Side-chain substitutions in a minibinder against the transcriptional regulator MraZ

The target is MraZ from Prolixibacteraceae: MAFFAGTYQATIDDKGRVVLPSAFKKAMGENIPDQVVLEKNRLGKCLDIHPMEVWQEKVEKFQAKVRASTNPAHFAALRQYFRNFAPVSLAANGRINIPDEYLKYANLEGKVTFLGMGASISLSNEIVAEADDISDDAYLDMLREFDL

The starting binder is: SSIFFDQDTEFGRIFERILREEFRRFAIQAAEEMDGIGELNVDALFAKMVRDFRAAGVDPSLIAPFPRSDFESAVDEVRRRQ

Predicted complex (target, then binder):
């Protein structure tokens, strides 16, 4: 299982081409997969990038919650949930091509930031990346609340 | 067969499997209800599921792409349980 850590800057071109940081390629090991899964992050204007196995676990957990109910609205929610994902090819050099819909969603052009999130990677524009931090005091309060 | 997603990728295969598993669960439940009133057949099951989706405020077009064989399988399962 790959583990992604660190913050890396990159440039995305007007065709949606961007190269994963070498550290993240290295974290995937010697057998780099030929696809990863993009997700529209609903909490922020950014994209999540998942290894296939991480994406599969995520959607199976969502399915388990739907299965707790026989309400047709939950079946519709499952279908709607899956529309937020797209598979993309991962080249041997780490390049991915981000679809236009996803570029527009996260407002990606020019300078972008990759952030390792453990099992997955976050990709955002420079403005969103700089705005994501909470104050040091709020952060420390949260750590105390979580007993960290 | 009628497939929502590209079966040539792992992504598409997993997604389709999950959707068909959940469809089957809803279809069996609806088929059991139709069996209980003595009206179970494939066309009645389809119509029942359309009504159930509409009653829940859900667009019934979500069940239209599933092939007739998925409905037949649910009917057969309920009849096997008799």
């Amino acid at each position: 299982m790959a583990f992604f850590a660190g913050t890396y800057q990159a440039t995305i071109d007007d065709k949606g081409r961007v190269v994963l940081p070498s550290a993240f390629k290295k974290a995937m090991g010697e057998n780099i997969p030929d696809q990863v899964v993009l997700e529209k992050n609903r909490l922020g204007k950014c994209l999540d990038i998942h290894p296939m196995e991480v994406w599969q676990e995520k959607v199976e957990k969502f399915q388990a919650k739907v299965r707790a109910s026989t309400n047709p609205a939950h079946f519709a929610a499952l279908r709607q949930y899956f529309r937020n994902f797209a598979p993309v090819s991962l080249a041997a050099n780490g390049r991915i091509n981000i679809p236009d819909e996803y570029l527009k969603y996260a407002n990606l052009e020019g300078k972008v930031t990759f952030l390792g999130m453990g099992a997955s990677i976050s990709l955002s524009n420079e403005i969103v990346a700089e705005a994501d931090d909470i104050s040091d005091d709020a952060y420390l309060d949260m750590l105390r609340e979580f007993d960290l | 067969s009628s497939i929502f997603f590209d079966q040539d990728t792992e992504f598409g295969r997993i997604f389709e499997r999950i959707l068909r598993e959940e469809f089957r669960r809803f279809a069996i439940q609806a088929a059991e209800e139709m069996d209980g009133i003595g009206e179970l057949n494939v066309d009645a099951l389809f119509a029942k599921m359309v009504r159930d989706f509409r009653a829940a405020g859900v667009d019934p077009s979500l069940i239209a792409p599933f092939p007739r064989s998925d409905f037949e399988s649910a009917v057969d399962e309920v009849r096997r349980r008799q």

All structures and changes in binding described here are computational predictions, not measurements.

1. The first mutant carries leucine in place of the binder's Phe66, a loop residue resting against target Phe75. This substitution is predicted to weaken binding, so the starting design remains the incumbent. The mutant cannot be placed reliably on the target, and a need for aromatic packing here is only a conjecture.

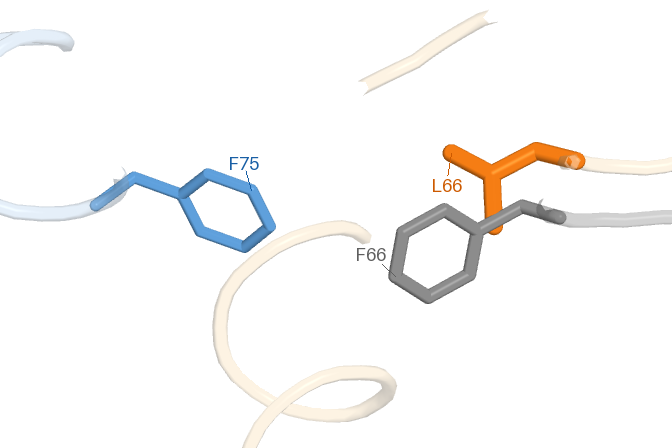
Leucine in place of Phe66 near target Phe75, with the old side chain gray, the new one orange and the target blue. Only one of the repeated predictions is pictured each time, with dashes for its possible hydrogen bonds; the discussion ignores those that don't recur across predictions.

2. Histidine takes the place of Gln29, which lies in binder helix 1, touching and hydrogen-bonding to target Thr70. The substitution strengthens modelled binding, and this mutant becomes the incumbent. His29 keeps the contact without the hydrogen bond; its flat ring may fit Thr70 better, though the contacts alone do not explain the gain.

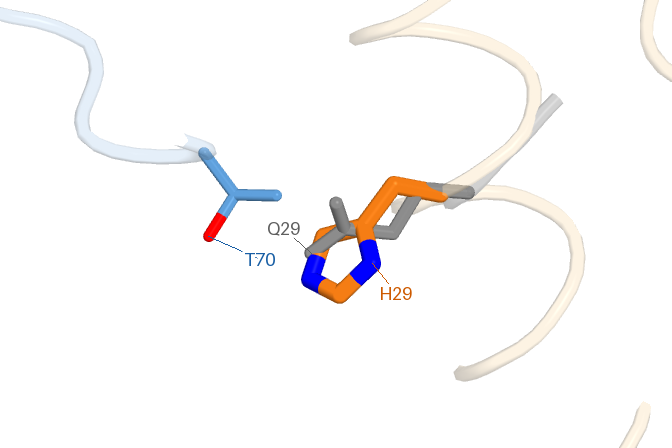
Histidine in place of Gln29, beside target Thr70.

3. Lysine in place of Glu10 reverses a charge in binder helix 1, next to target Met52. In terms of predicted binding, the mutant is on par with the incumbent and is not retained. Lys10 also meets Met52, suggesting that this contact is indifferent to charge.

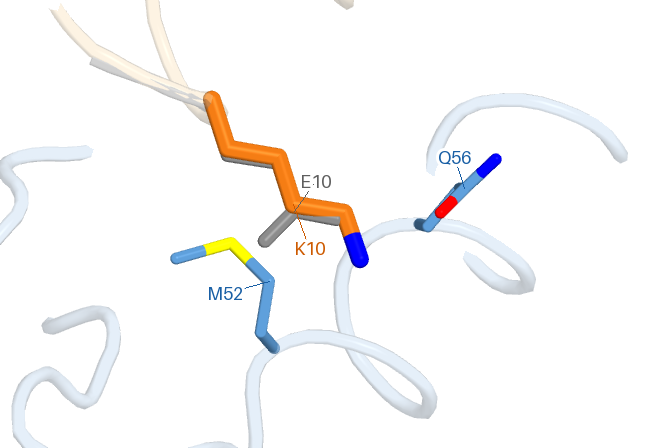
Lysine in place of Glu10, with target Met52 and Gln56.

4. Tyrosine stands in place of Glu21, a helix 1 residue that hydrogen-bonds to target Gln63 and forms a salt bridge with target Arg67. This change in the binder greatly weakens computed binding and is discarded. Tyr21 lies against Arg67 but makes neither polar interaction, which probably accounts for the penalty. The salt bridge from binder Arg17 to target Glu60 also disappears.

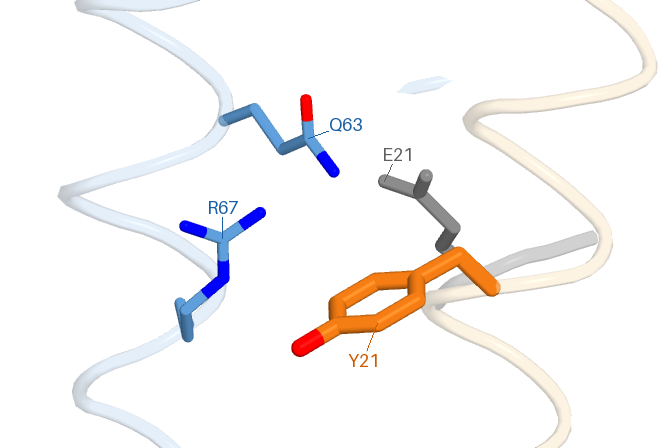
Tyrosine in place of Glu21, with target Gln63 and Arg67.

5. Glutamate in place of Leu62 puts a charge in binder helix 3, where leucine contacts target Ala76 and Arg79. The substitution sharply weakens predicted binding, and the incumbent stands. Glu62 gains a salt bridge with Arg79 but gives up the leucine's packing, while binder Val58 loses target Pro72. An ion pair apparently cannot repay the loss of nonpolar contact here.

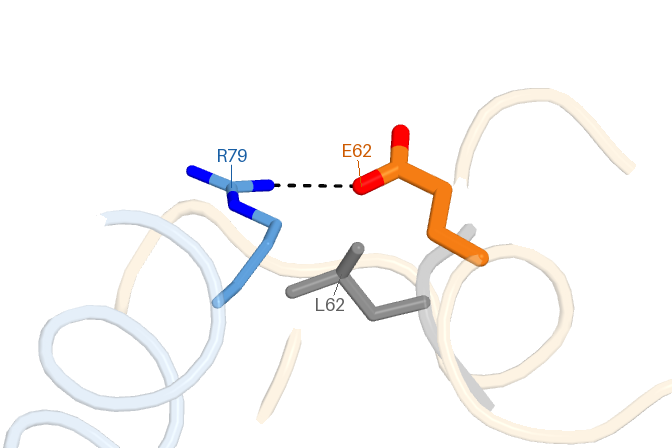
Glutamate in place of Leu62 near target Arg79, with the old binder superimposed on the new pose.

6. The next mutant has leucine in place of Phe53, which reaches from helix 2 to target Pro72 and Phe75. For binding the target, it is expected to be far inferior to the incumbent and is set aside. Leu53 only grazes Pro72, and binder Arg25 loses its hydrogen bonds to the target backbone. The larger ring plausibly both fills this site and steadies neighbouring contacts.

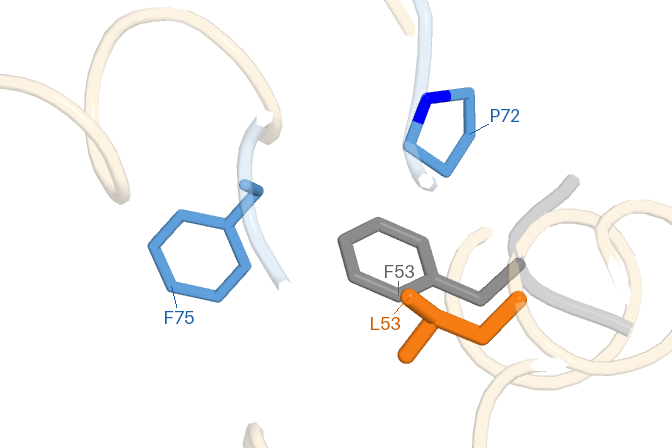
Leucine in place of Phe53, with target Pro72 and Phe75.

7. Serine in place of Phe11 removes a helix 1 ring that touches target Val37, Trp55, Phe85 and Pro87. This truncation leaves predicted binding about as it is and is not kept. Ser11 reaches only Trp55, while binder Thr9 picks up Pro87. Despite its extensive contacts, the phenylalanine seems to bring little net benefit.

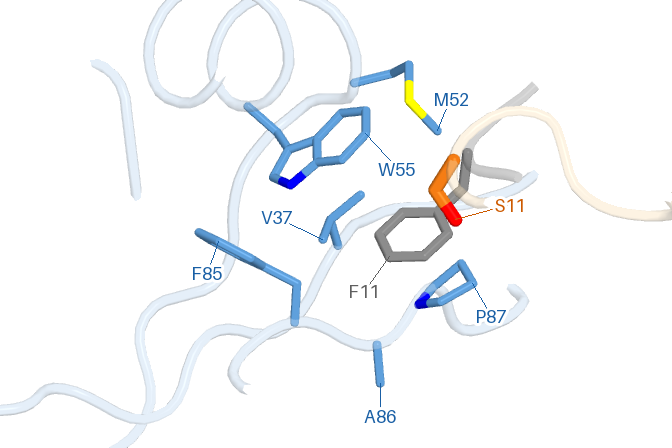
Serine in place of Phe11, with target Val37, Trp55, Phe85 and Pro87.

8. Tyrosine in place of Glu10 sets an aromatic ring at the binder's contact with target Met52. The substitution leaves modelled binding essentially unchanged, and the incumbent stays. Tyr10 retains Met52 and adds packing and a hydrogen bond with target Gln56. Such a bond may do little more than replace one made with water.

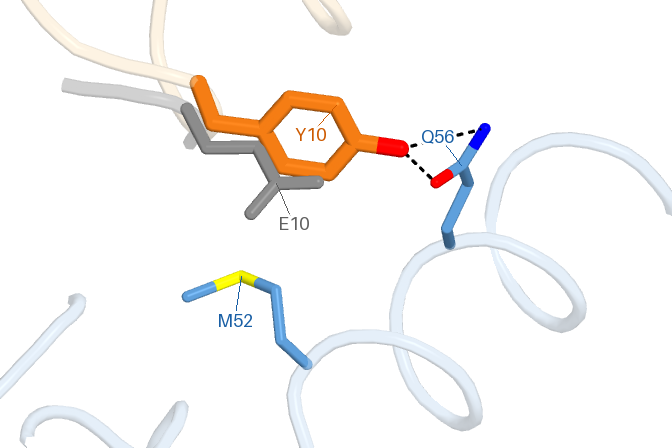
Tyrosine in place of Glu10, with target Met52 and Gln56.

9. Valine in place of Ile18 shortens a helix 1 side chain nestled among target Val59, Gln63, Leu78 and Phe82. In computed binding, the mutant is roughly level with the incumbent, which is retained. Val18 reaches the same residues, so a slightly smaller branched hydrocarbon appears sufficient.

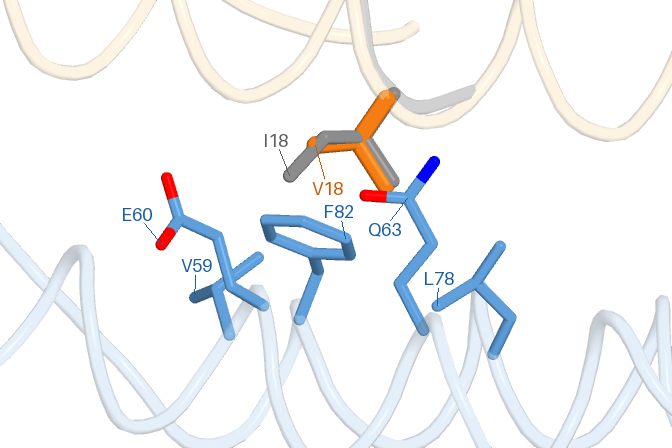
Valine in place of Ile18, among target Val59, Gln63, Leu78 and Phe82.

10. Valine takes the place of Phe11, the binder ring lying against target Val37, Trp55, Phe85 and Pro87. This substitution is predicted to strengthen binding and joins His29 in the incumbent. Val11 touches target Met52, Trp55 and Pro87; binder Thr9 gains Pro87, and binder Leu19 gains target Phe75. A compact nonpolar group may let the helix settle while supplying packing that serine lacks.

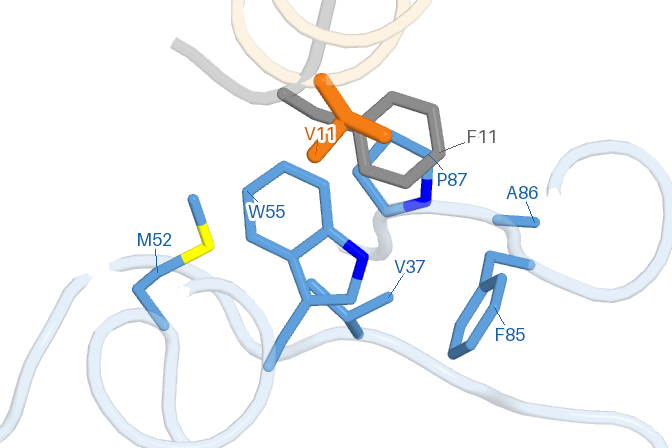
Valine in place of Phe11, with target Val37, Met52, Trp55, Phe85 and Pro87.

11. Lysine in place of Leu19 introduces a positive charge where helix 1 meets target Phe75 and Arg79. The substitution severely weakens modelled binding and is dropped. Lys19 makes only glancing contact with target Phe75 and Leu78. The likely costs are lost hydrophobic packing and a charge placed near both nonpolar residues and an arginine.

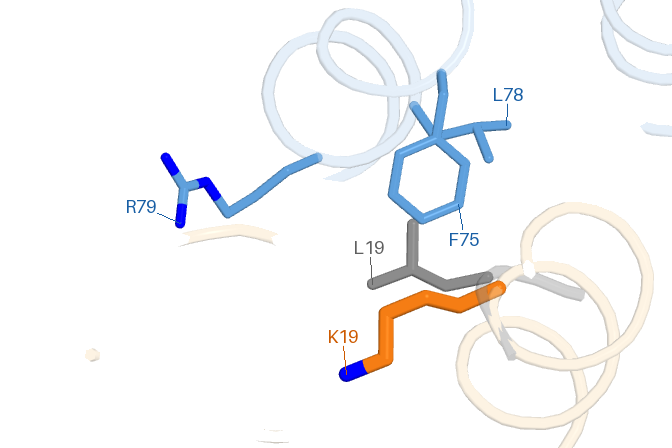
Lysine in place of Leu19, with target Phe75, Leu78 and Arg79.

12. Asparagine stands in place of Ile18, which now contacts target Gln63, Leu78 and Phe82. In terms of expected binding, this makes the binder inferior to the incumbent, which stays. Asn18 hydrogen-bonds to Gln63 but loses Leu78, and binder Glu21 loses its own bond to Gln63. Since valine is tolerated, polarity is a likelier cause than size.

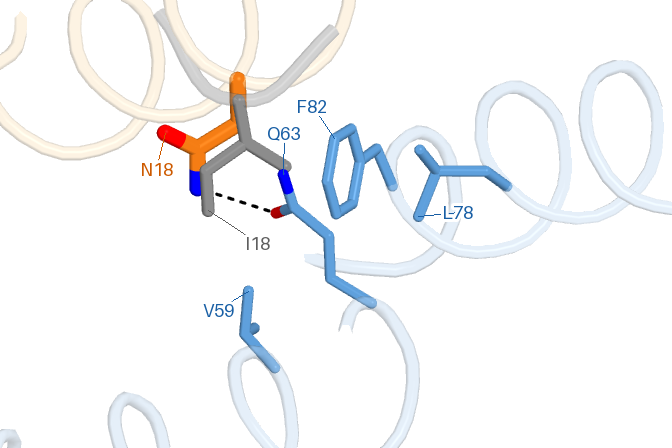
Asparagine in place of Ile18, among target Val59, Gln63, Leu78 and Phe82.

13. Histidine takes the place of Glu22 in helix 1, whose side chain lies along target Phe75 and Leu78, hydrogen-bonds to Gln63 and pairs with the charge of Arg67. This change in the binder greatly weakens predicted binding and is rejected. His22 keeps the hydrophobic contacts and bonds to the backbone of target Ser69, but releases Gln63 and Arg67. Binder Glu21 and Arg25 also lose hydrogen bonds, suggesting that the carboxylate organizes a wider polar network.

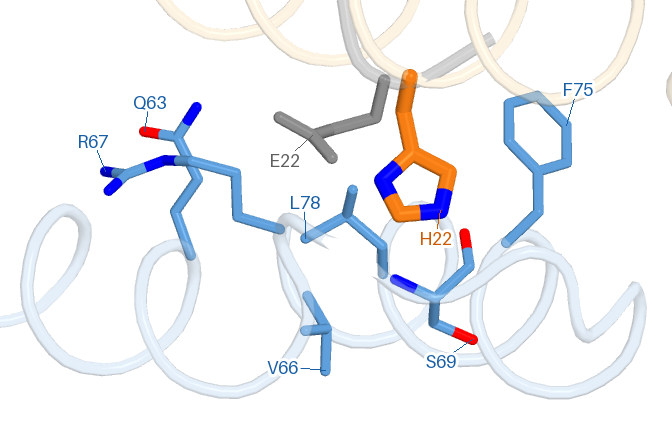
Histidine in place of Glu22, with target Gln63, Arg67, Ser69, Phe75 and Leu78.

14. Tryptophan in place of Val11 enlarges the binder's contact with target Met52, Trp55 and Pro87. The substitution weakens computed binding by a wide margin, so valine stays. Trp11 extends to target Val37, Phe85 and Ala86 but leaves Met52, and binder Thr9 loses Pro87. Its bulk probably prevents the close fit that valine allows.

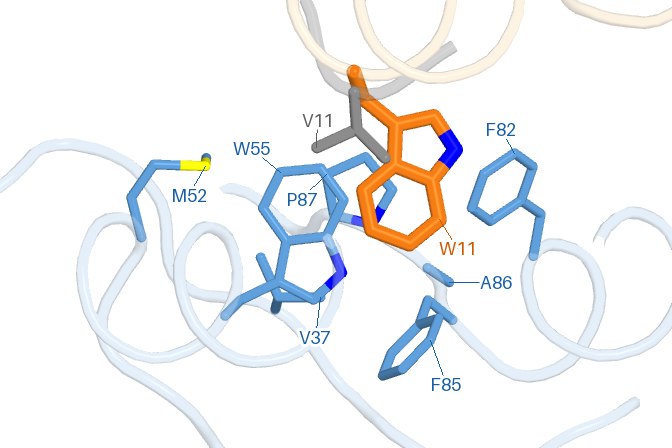
Tryptophan in place of Val11, with target Val37, Met52, Trp55, Phe85, Ala86 and Pro87.

15. Tyrosine in place of Phe26 adds a hydroxyl to a helix 1 ring cradled by target Thr70, Asn71, Pro72 and Phe75. In modelled binding, the mutant falls below the incumbent and is not adopted. Tyr26 preserves these contacts and hydrogen-bonds to the target backbone at Ser69 and Asn71. The contacts do not explain the decline, although stripping water from the hydroxyl may cost more than the bonds return.

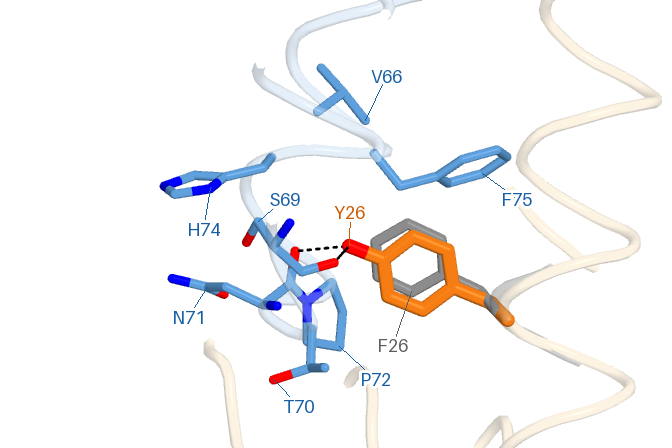
Tyrosine in place of Phe26, with target Ser69, Thr70, Asn71, Pro72 and Phe75.

16. Glutamine stands in place of Arg25, a helix 1 residue that hydrogen-bonds to the backbone of target Val66, Arg67 and Ser69 while lying near the positive charge of Arg67. This substitution leaves predicted binding much as it is and is not carried forward. Gln25 touches Arg67 without those bonds; relief of charge repulsion may offset their loss.

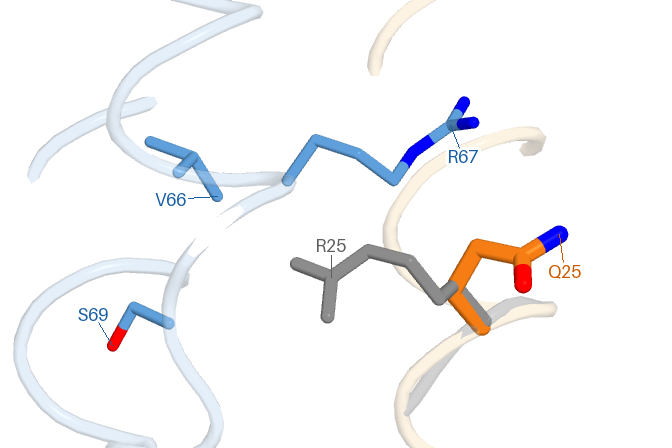
Glutamine in place of Arg25, with target Val66, Arg67 and Ser69.

17. Methionine takes the place of Phe15, which projects from helix 1 toward target Trp55, Val59, Phe82 and Phe85. The substitution strengthens computed binding and enters the incumbent. Met15 gives up Val59 but keeps the aromatic partners, and binder Glu22 gains contact with target Val66. A flexible thioether plausibly fits among these rings more easily than another rigid ring.

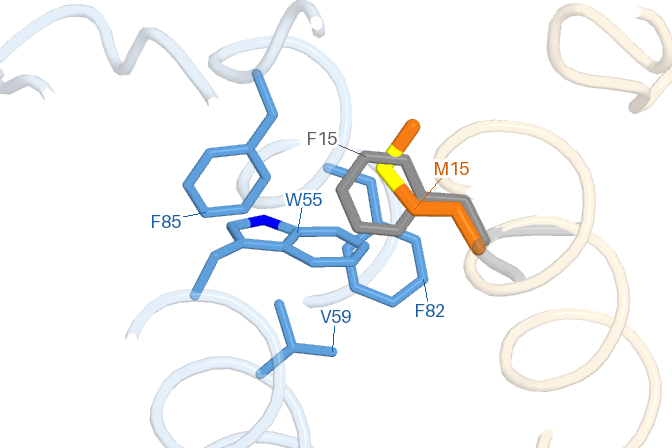
Methionine in place of Phe15, among target Trp55, Val59, Phe82 and Phe85.

18. Alanine in place of Asp35 removes a charge from a binder helix 1 position with no persistent target contact. In terms of predicted binding, the mutant is on par with the incumbent, and aspartate is kept. Ala35 likewise makes no lasting contact, which presumably explains the indifference.

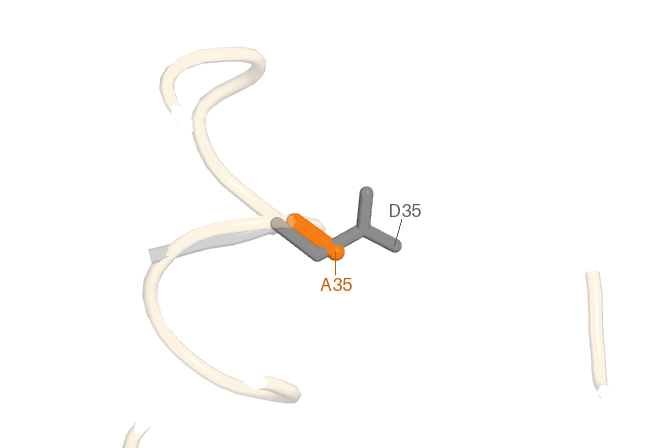
Alanine in place of Asp35, with no target residue near enough to be drawn.

19. Tyrosine stands in place of Glu22, which contacts target Val66, Phe75 and Leu78 alongside its polar links to Gln63 and Arg67. This change in the binder is expected to weaken binding and is not retained. Tyr22 touches target His74 and bonds to the Val66 backbone, but neither it nor binder Glu21 keeps the links to Gln63 and Arg67. As with histidine, a ring seems a poor exchange for the carboxylate.

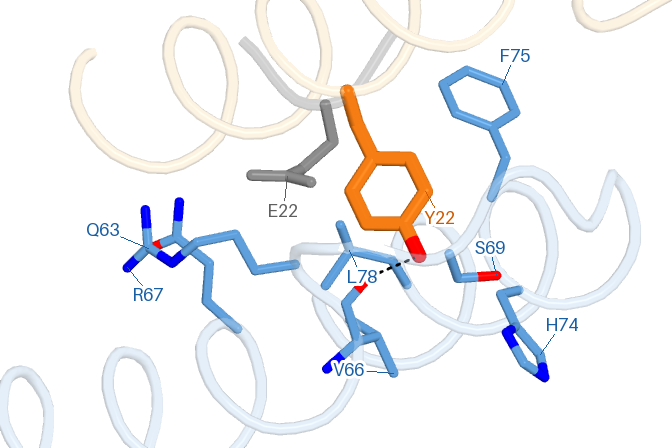
Tyrosine in place of Glu22, with target Gln63, Val66, Arg67, His74, Phe75 and Leu78.

The best design overall carries valine in place of Phe11, methionine in place of Phe15 and histidine in place of Gln29. Its interface is modelled with confidence, and its predicted binding is far better than that of the starting design. Its sequence is: SSIFFDQDTEVGRIMERILREEFRRFAIHAAEEMDGIGELNVDALFAKMVRDFRAAGVDPSLIAPFPRSDFESAVDEVRRRQ

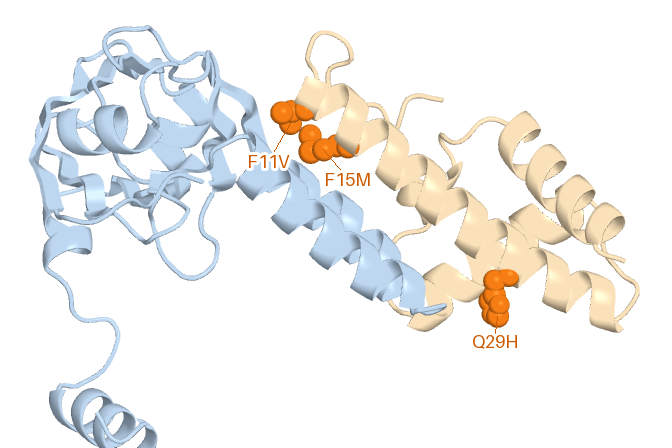
The final complex, with the target pale blue, the binder pale orange and the side chains that differ from the start as orange spheres.

The predictions favor a binder whose first helix lays well-fitted nonpolar side chains along MraZ. Binder position 11 does best with compact valine against target Met52, Trp55 and Pro87, and position 15 with methionine among target Trp55, Phe82 and Phe85. Isoleucine or valine suits position 18, and leucine suits position 19. Around target Pro72, Phe75 and Ala76, the preferred binder residues are phenylalanine at 26, 53 and, with less structural support, 66, together with leucine at 62. Histidine at 29 is favored over glutamine beside target Thr70.

The polar part of the modelled interface calls for glutamates at binder positions 21 and 22, facing target Gln63 and Arg67, whereas positions 10, 25 and 35 tolerate the alternatives examined. The predictions disfavor rings in place of those glutamates, tryptophan at 11, shrinking the rings at 53 and 66, and polar or charged groups at 18, 19, 26 and 62, even where these bring a new hydrogen bond or salt bridge.